The starting design is a 94-residue minibinder directed at a thioredoxin family protein from unclassified Betaproteobacteria.

Target sequence: MSARFVAALLLALAAAAPDGHAQSSGPAASRIEAILDMVRPDSRLEMFYLSAPDCPYCTHWESHAKDELLAWTSGTSLSFVEIRGETLRLPITERHYPPEFRWVYEQIGPSRGVPRFLLAVDGRVLLSAYGTNRYREVFFPALKRVTARRAETRS

Starting binder: MKYYAYLVIVRYKDKDEKYKALDIFFSKKEKNIEELKKKAEEYFKKISDAEILEIEAVELPKKYTEDEIEEIEDKLIEKSGGEYVINNDIVNLD

Structure prediction before any mutation:
């Protein structure tokens, strides 16, 4: 085990040099690790998608990514909820939320900028990402990790 | 470690209405403003047929730590708003 102790020590000493590559890190990496530490076997996982009908990036995501997401969620216990504003020109406010999801608004307030993706664990909004690129690079990978972690803890 | 930050605004017209699309870039390396504008233009044209009126890009005066990036995105979206705030296609940390 001495070679592995030396390798572990060198990795610790080089922790500043290895970036997020070794951990598949990227934007929000430390936040995602904290979320993973909070997930329990019975955690309620909910995703919220904030959108507007006149948003071309929203339309693009809906046409190219939504079906993949929904297909993936059919095999998981993840709720998908769309919160749709009236127009890009106005923030999404409390009145746009169904009553059962106003606790999301209570946590994040009025929201400008769509598309926006939120992950809630046990009624707490813990991850927010704006835009189609951050969805692809950060949010969807995080969803997969969080659901996988929950499944692992059930054993 | 601190990141350079860039804001790119694509002003466009759709159905006689004017809109803004915002991209925010964070990078370990200083980026060429004209290359960022071109990247934002190419992506916008990929997702929309709307007429582009103008593309603006600016390097923000502050550099951000990794911890600050996740908190500042909401603030950058609010501060970048003019009359219209529409989409934010926040891209990569390299």
């Amino acid at each position: 085990m001495s070679a592995r102790f030396v390798a572990a020590l060198l990795l610790a000493l080089a922790a500043a040099a290895p970036d997020g590559h070794a951990q598949s890190s990227g934007p929000a990496a430390s936040r995602i690790e904290a979320i993973l530490d909070m997930v329990r076997p019975d955690s309620r996982l909910e995703m919220f998608y904030l959108s507007a009908p006149d948003c071309p990036y929203c339309t693009h995501w809906e046409s190219h990514a939504k079906d993949e997401l929904l297909a993936w969620t059919s095999g998981t216990s993840l709720s998908f909820v769309e919160i749709r504003g009236e127009t890009l020109r106005l923030p999404i406010t409390e009145r746009h939320y169904p009553p059962e999801f106003r606790w999301v608004y209570e946590q994040i307030g009025p929201s400008r900028g769509v598309p926006r993706f939120l992950l809630a664990v046990d009624g707490r909004v813990l991850l927010s990402a704006y835009g189609t690129n951050r969805y692809r690079e950060v949010f969807f990978p995080a969803l997969k990790r969080v659901t996988a972690r929950r499944a692992e803890t059930r054993s | 470690m601190k990141y350079y930050a860039y804001l790119v605004i694509v002003r466009y017209k759709d159905k006689d209405e004017k809109y803004k699309a915002l991209d925010i870039f964070f990078s370990k390396k200083e980026k060429n403003i004209e290359e960022l504008k071109k990247k934002a233009e190419e992506y916008f044209k990929k997702i929309s047929d709307a007429e582009i009126l103008e593309i603006e890009a600016v390097e923000l005066p502050k550099k951000y730590t990794e911890d600050e990036i996740e908190e500042i995105e909401d603030k950058l979206i609010e501060k970048s708003g003019g009359e219209y705030v529409i989409n934010n296609d926040i891209v990569n940390l390299d």

None of these binders was made or tested; structures and outcomes alike are computed. Residues are the binder's unless marked as the target's.

The first helix rests against target Pro56 and Tyr57, while the second offers acidic side chains to target Arg31, Arg116 and Arg134. The fourth strand and its preceding loop form backbone hydrogen bonds with target Val114 and Gly131. Each trial is compared with the parent, the best design so far.

Would Tyr12 to Trp, Ile47 to Thr, Glu70 to Ala and Glu73 to Asp disrupt binding?

Result: Yes, predicted binding is severely disrupted. Ala70, in the second helix, cannot keep the salt bridge to target Arg31, and the binder shifts, breaking Asp74's bridge to target Arg116. The other mutated positions keep their partners, so lost charge pairing may contribute.

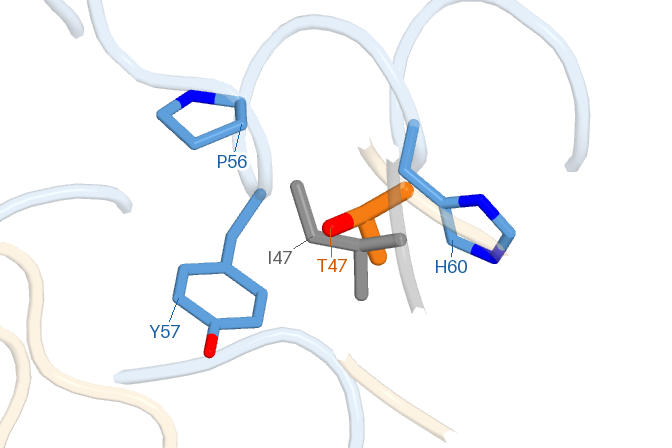
Ile47 to Thr beside target Pro56, Tyr57 and His60, with the old side chain gray, the new orange and target residues blue. Dashes in these pictures mark polar contacts in a single prediction; the discussion ignores those that don't recur across predictions.

With Lys18 to Leu, Ser48 to Tyr and Asn88 to Ala, the variant and the parent bind about equally: true or false?

Result: False; the variant is predicted to bind worse. In the fourth strand, Ala88 loses contact with target Tyr130, and its backbone hydrogen bond moves from target Gly131 to Val114. The binder shifts, and Glu73 parts from target Arg134.

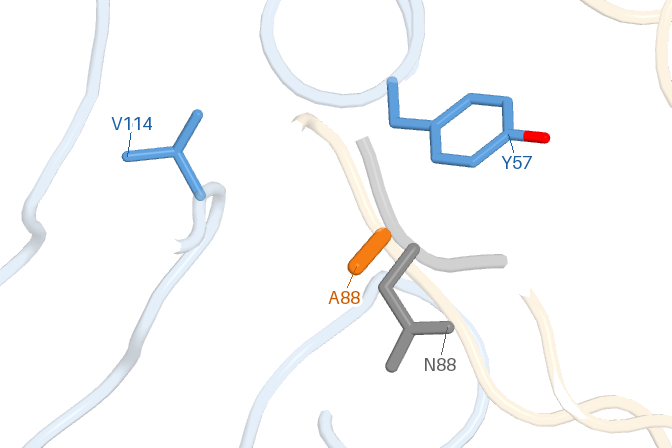
Asn88 to Ala near target Tyr57 and Val114, with the old binder overlaid on the new pose.

How do Glu78 to Asn, Tyr84 to Lys and Ile86 to Val alter the interaction?

Result: The modelled interaction is about as strong as before. In the loop, Lys84 brings like charge near target Arg89, and Val86 loses the backbone bond to target Val114. A new hydrogen bond from Asn78 to target Arg112's backbone may compensate.

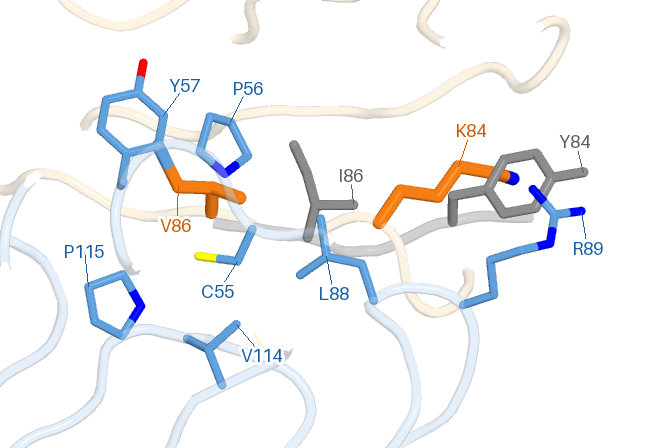
Ile86 to Val and Tyr84 to Lys near target Leu88, Arg89 and Val114.

If the binder carried Tyr43 to Glu, Glu70 to Gln, Ile90 to Lys and Leu93 to Tyr, would binding strengthen?

Result: No, it is expected to weaken. Glu43, in the first helix, gives up contacts with target Tyr57 and Thr132, and neutral Gln70 cannot form a salt bridge with target Arg31. Lys90 leaves target Arg134, plausibly repelled by its charge.

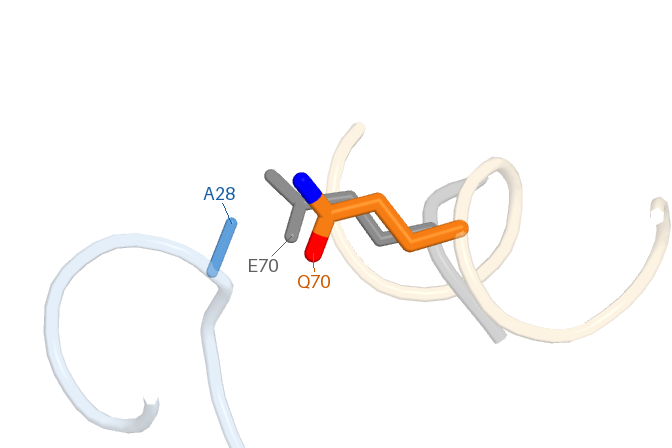
Glu70 to Gln near target Ala28, with the binders overlaid.

Do Asp74 to Thr, Ile86 to Leu and Leu93 to Phe help, hurt or make no difference?

Result: They are predicted to be neutral. Thr74 loses the salt bridge to target Arg116 and the hydrogen bond to target Tyr130, while Leu86 moves against that ring. This bridge therefore seems dispensable.

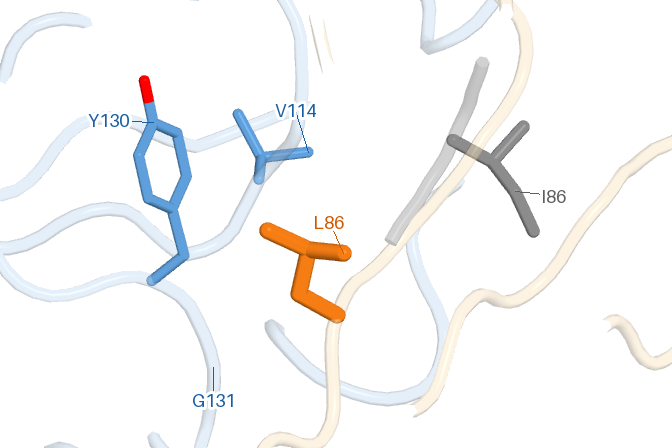
Ile86 to Leu near target Val114, Tyr130 and Gly131, with the binders overlaid.

Would Tyr12 to Val, Ile77 to Leu, Asp89 to Tyr and Ile90 to Ser disrupt binding?

Result: Yes, computed binding falls sharply. Asp89, in the fourth strand, hydrogen-bonds to the backbone and side chains of target Thr132 and Asn133; bulky Tyr89 keeps none of these bonds. Val12 no longer reaches target Pro56. Ser90's new bond to target Glu137 apparently cannot compensate.

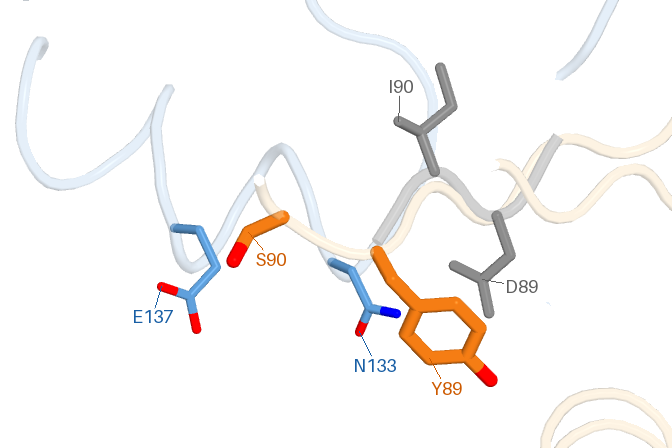
Asp89 to Tyr and Ile90 to Ser near target Asn133 and Glu137, with the binders overlaid.

Tyr12 to Phe, Ile47 to Ser, Ile77 to Leu and Asn87 to Tyr leave binding about equal: true or false?

Result: False; predicted binding is far worse. Small, polar Ser47 in the first helix loses target Pro56 and His60, and Leu77 in the second loses target Tyr130. Tyr87 reaches target Pro56, but the binder shifts and Ile86's backbone bond to target Val114 breaks.

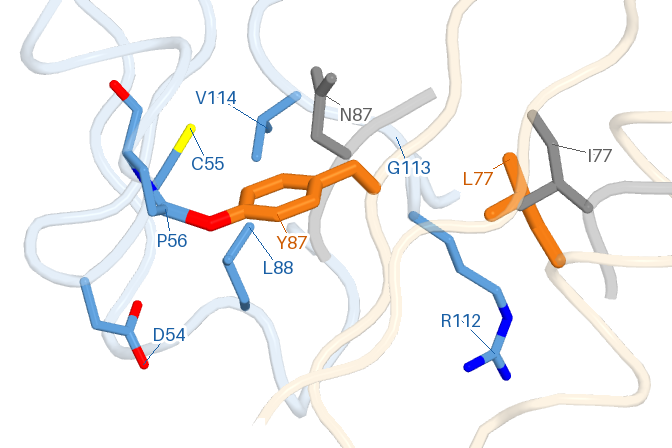
Asn87 to Tyr and Ile77 to Leu near target Pro56 and Arg112, with the binders overlaid.

How do Glu70 to Asp, Ser80 to Tyr and Gly81 to Ser alter the interaction?

Result: The predicted interaction is enhanced, and this variant becomes the parent. Shorter Asp70 trades target Arg31 for Arg134, which Glu66 also engages as the binder shifts. Ser81 meets target Arg112, Tyr80 makes no lasting contact, and Asp23 hydrogen-bonds to target Tyr57. These gains seem to outweigh the lost salt bridges of Glu73 and Asp74.

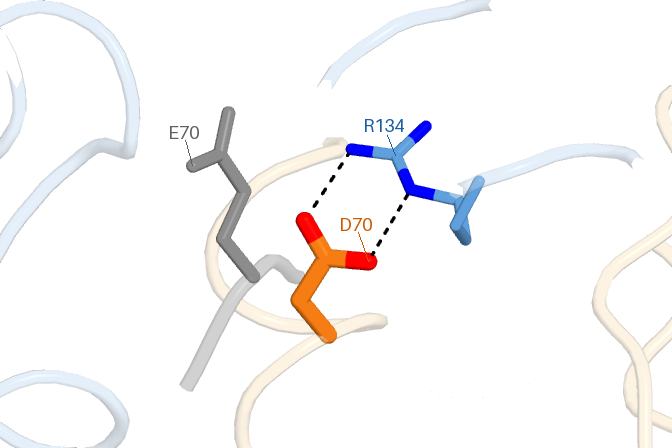
Glu70 to Asp near target Arg134, with the binders overlaid.

If the binder carried Tyr12 to Ala, Glu73 to Trp and Tyr84 to Asp, would binding strengthen?

Result: No, it is expected to weaken greatly. Ala12, in the first strand, loses target Pro56, as does Ile47 when the binder shifts. Asp84 only grazes target Arg89 despite their opposite charges, suggesting that charge cannot replace close contact here.

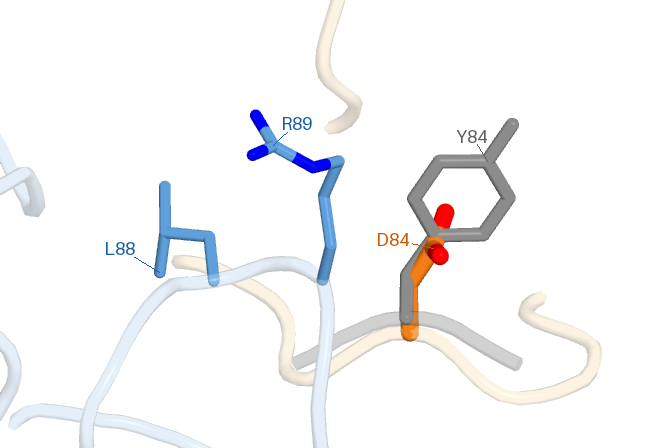
Tyr84 to Asp near target Leu88 and Arg89, with the binders overlaid.

Do Tyr19 to Ile, Phe44 to His and Glu71 to Arg help, hurt or make no difference?

Result: They hurt predicted binding badly. In the second strand, Ile19 lacks the hydroxyl that bonds to target Asp54 and also loses target Arg89. His44 swaps nonpolar contact with target Tyr57 for a hydrogen bond, while Asp23 loses its hold on that ring.

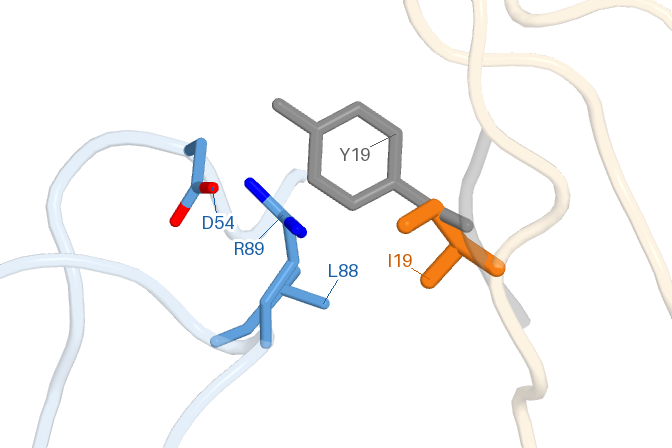
Tyr19 to Ile near target Asp54, Leu88 and Arg89.

Would Glu66 to Asp, Glu73 to Met and Asp89 to Asn disrupt binding?

Result: No, they enhance predicted binding, and all three are carried forward. Asp66 keeps the bridge to target Arg134, adds contacts with target Pro27 and Ala28, and no longer crowds negatively charged target Glu137. Met73 offers target Tyr130 a nonpolar neighbor. Asn89 preserves the bonds to the target backbone and adds one to target Asn133's side chain.

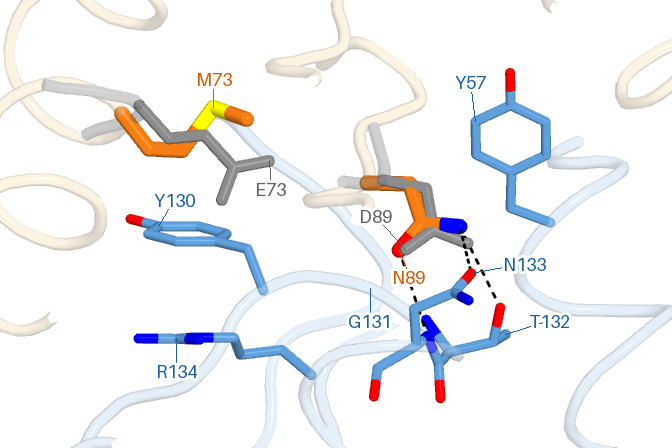
Asp89 to Asn and Glu73 to Met near target Tyr130, Thr132 and Asn133.

With Tyr43 to Glu, Glu59 to Lys and Ile86 to Val, the variant and the parent bind about equally: true or false?

Result: True, according to the predictions. Tyr43 by now only brushes the target, and position 59 lies outside the interface. Val86 retains backbone bonds to target Arg112 and Val114, so little changes at the mutated sites.

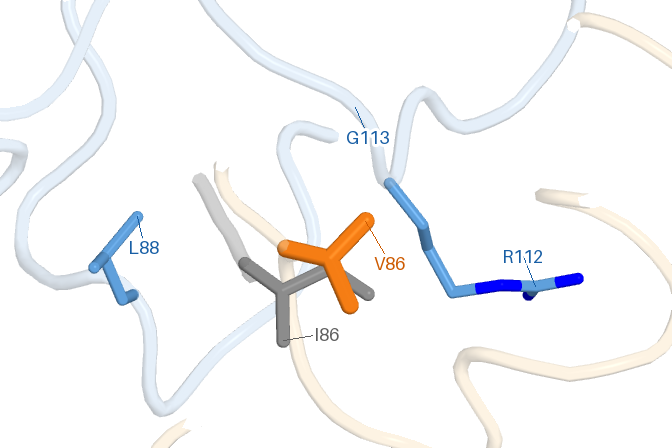
Ile86 to Val near target Leu88, Arg112 and Gly113.

How do Met73 to Trp, Glu83 to Tyr, Ile86 to Trp and Asn89 to Thr alter the interaction?

Result: The modelled interaction is diminished. Trp86 loses the backbone bonds to target Arg112 and Val114, perhaps through its bulk. Thr89 exchanges its bonds to target Thr132 and Asn133 for a link to target Tyr130's backbone.

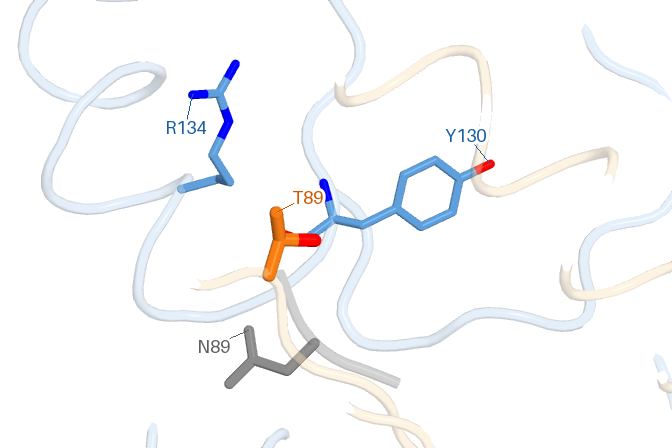
Asn89 to Thr near target Tyr130 and Arg134, with the binders overlaid.

If the binder carried Tyr43 to Glu, Val58 to Ile and Val85 to Asn, would binding strengthen?

Result: No, predicted binding stays about the same. In the loop, Asn85 keeps its backbone bond to target Leu88, trading contact with target Gly113 and Val114 for a bond to target Leu90's backbone. Neither other mutated residue contacts the target steadily.

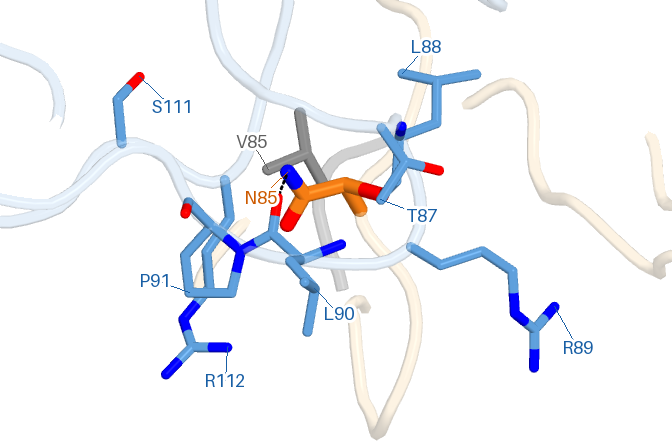
Val85 to Asn near target Leu88, Leu90 and Arg112.

Do Ile69 to Met, Tyr84 to Lys, Val85 to Asn and Asn88 to Thr help, hurt or make no difference?

Result: They help predicted binding and give a new parent. Asn85 and Thr88 add hydrogen bonds to the backbone of target Gly113 and Val114, respectively. Lys84 stays against target Arg89, and Met69 just reaches target Arg134. Lys84 and Asn85 each appeared in neutral trials, so the gain may depend on Thr88 or on the combination.

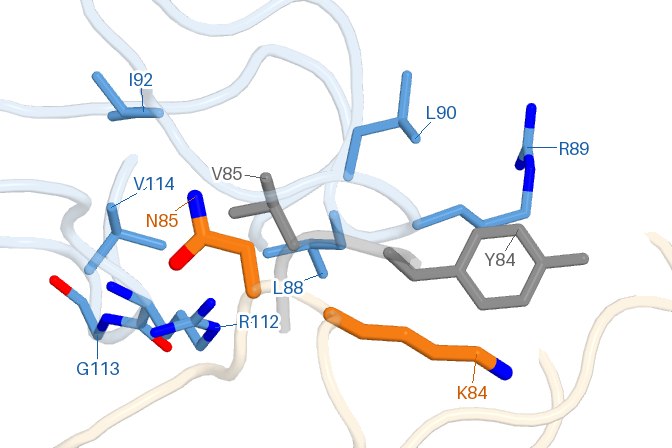
Val85 to Asn and Tyr84 to Lys near target Arg89, Gly113 and Val114.

Would Tyr12 to Phe, Asp23 to Glu, Ile86 to Val and Ile90 to Leu disrupt binding?

Result: Yes, predicted binding weakens. The mutated residues largely keep their contacts and so do not explain it. Nearby, however, Asn87 loses target Cys55 and Pro56, and Asn89 loses its bond to target Thr132.

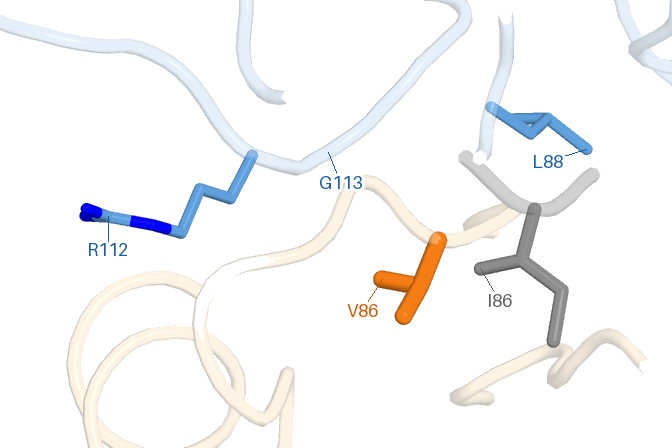
Ile86 to Val near target Leu88, Arg112 and Gly113.

Ser48 to Val, Ile77 to Tyr and Val91 to Leu leave binding about equal: true or false?

Result: False; the variant is expected to bind far worse. Val48, just past the first helix, loses target Pro56, and larger Tyr77 keeps target Tyr130 but loses Arg112. As the binder shifts, Ala21 and Phe44 leave target Tyr57.

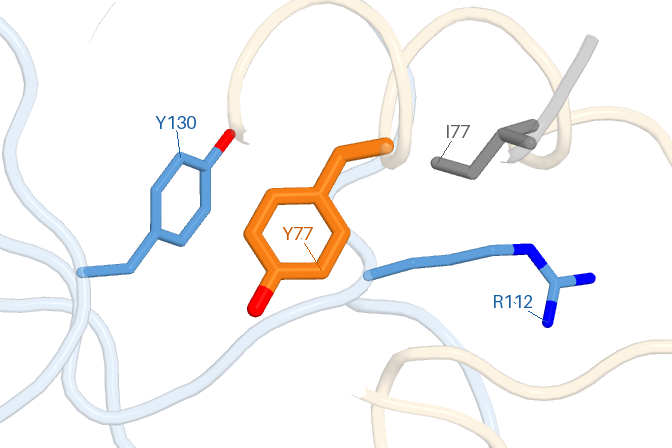
Ile77 to Tyr near target Arg112 and Tyr130, with the binders overlaid.

How do Asp67 to Met, Glu71 to Ile and Lys84 to Ser alter the interaction?

Result: Predicted binding is essentially unaltered. In the second helix, Met67 gives up target Ala28 and Ile71 stays clear of the target. Ser84 still meets target Arg89, suggesting that lysine is not essential there.

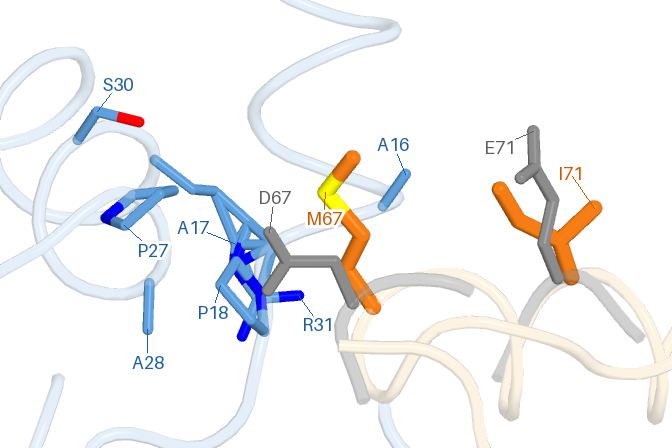
Asp67 to Met and Glu71 to Ile near target Pro27, Ala28 and Arg31.

The best design is the variant that introduced Thr88, with a confidently modelled interface and far better predicted binding than the start.

Final binder: MKYYAYLVIVRYKDKDEKYKALDIFFSKKEKNIEELKKKAEEYFKKISDAEILEIEAVELPKKYTDDEMDEIMDKLIEKYSGEKNINTNIVNLD

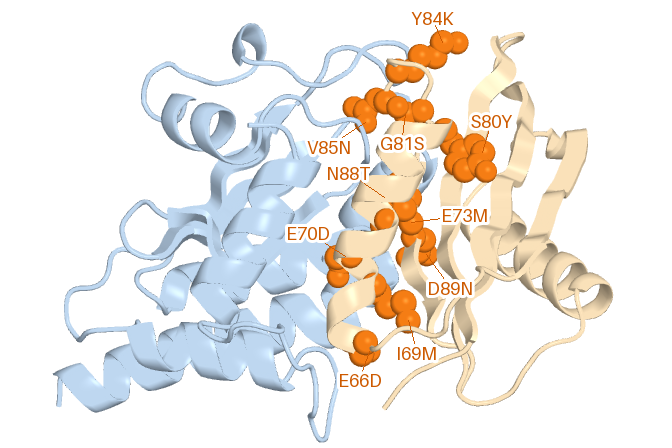
The final complex, with the target pale blue, the binder pale orange and side chains that differ from the start as orange spheres.

Because mutations came in groups, single-position lessons remain inferences. The predictions favor backbone pairing of positions 85, 86 and 88 with target Leu88, Arg112 and Val114, supported by compact polar side chains: Asn85, Thr88, and Asn89 against target Thr132 and Asn133. They favor Asp66 and Asp70 at target Arg134, nonpolar Met73 and Ile77 against target Tyr130, Phe44 and Ile47 around target Tyr57, and Tyr19's hydroxyl at target Asp54.

Positions 43, 67 and 84 appear more tolerant in the later designs. The predictions argue against bulky aromatics at 77, 86 and 89, small polar residues at 47, replacing Tyr12 or Tyr19, and removing the negative charge at 70.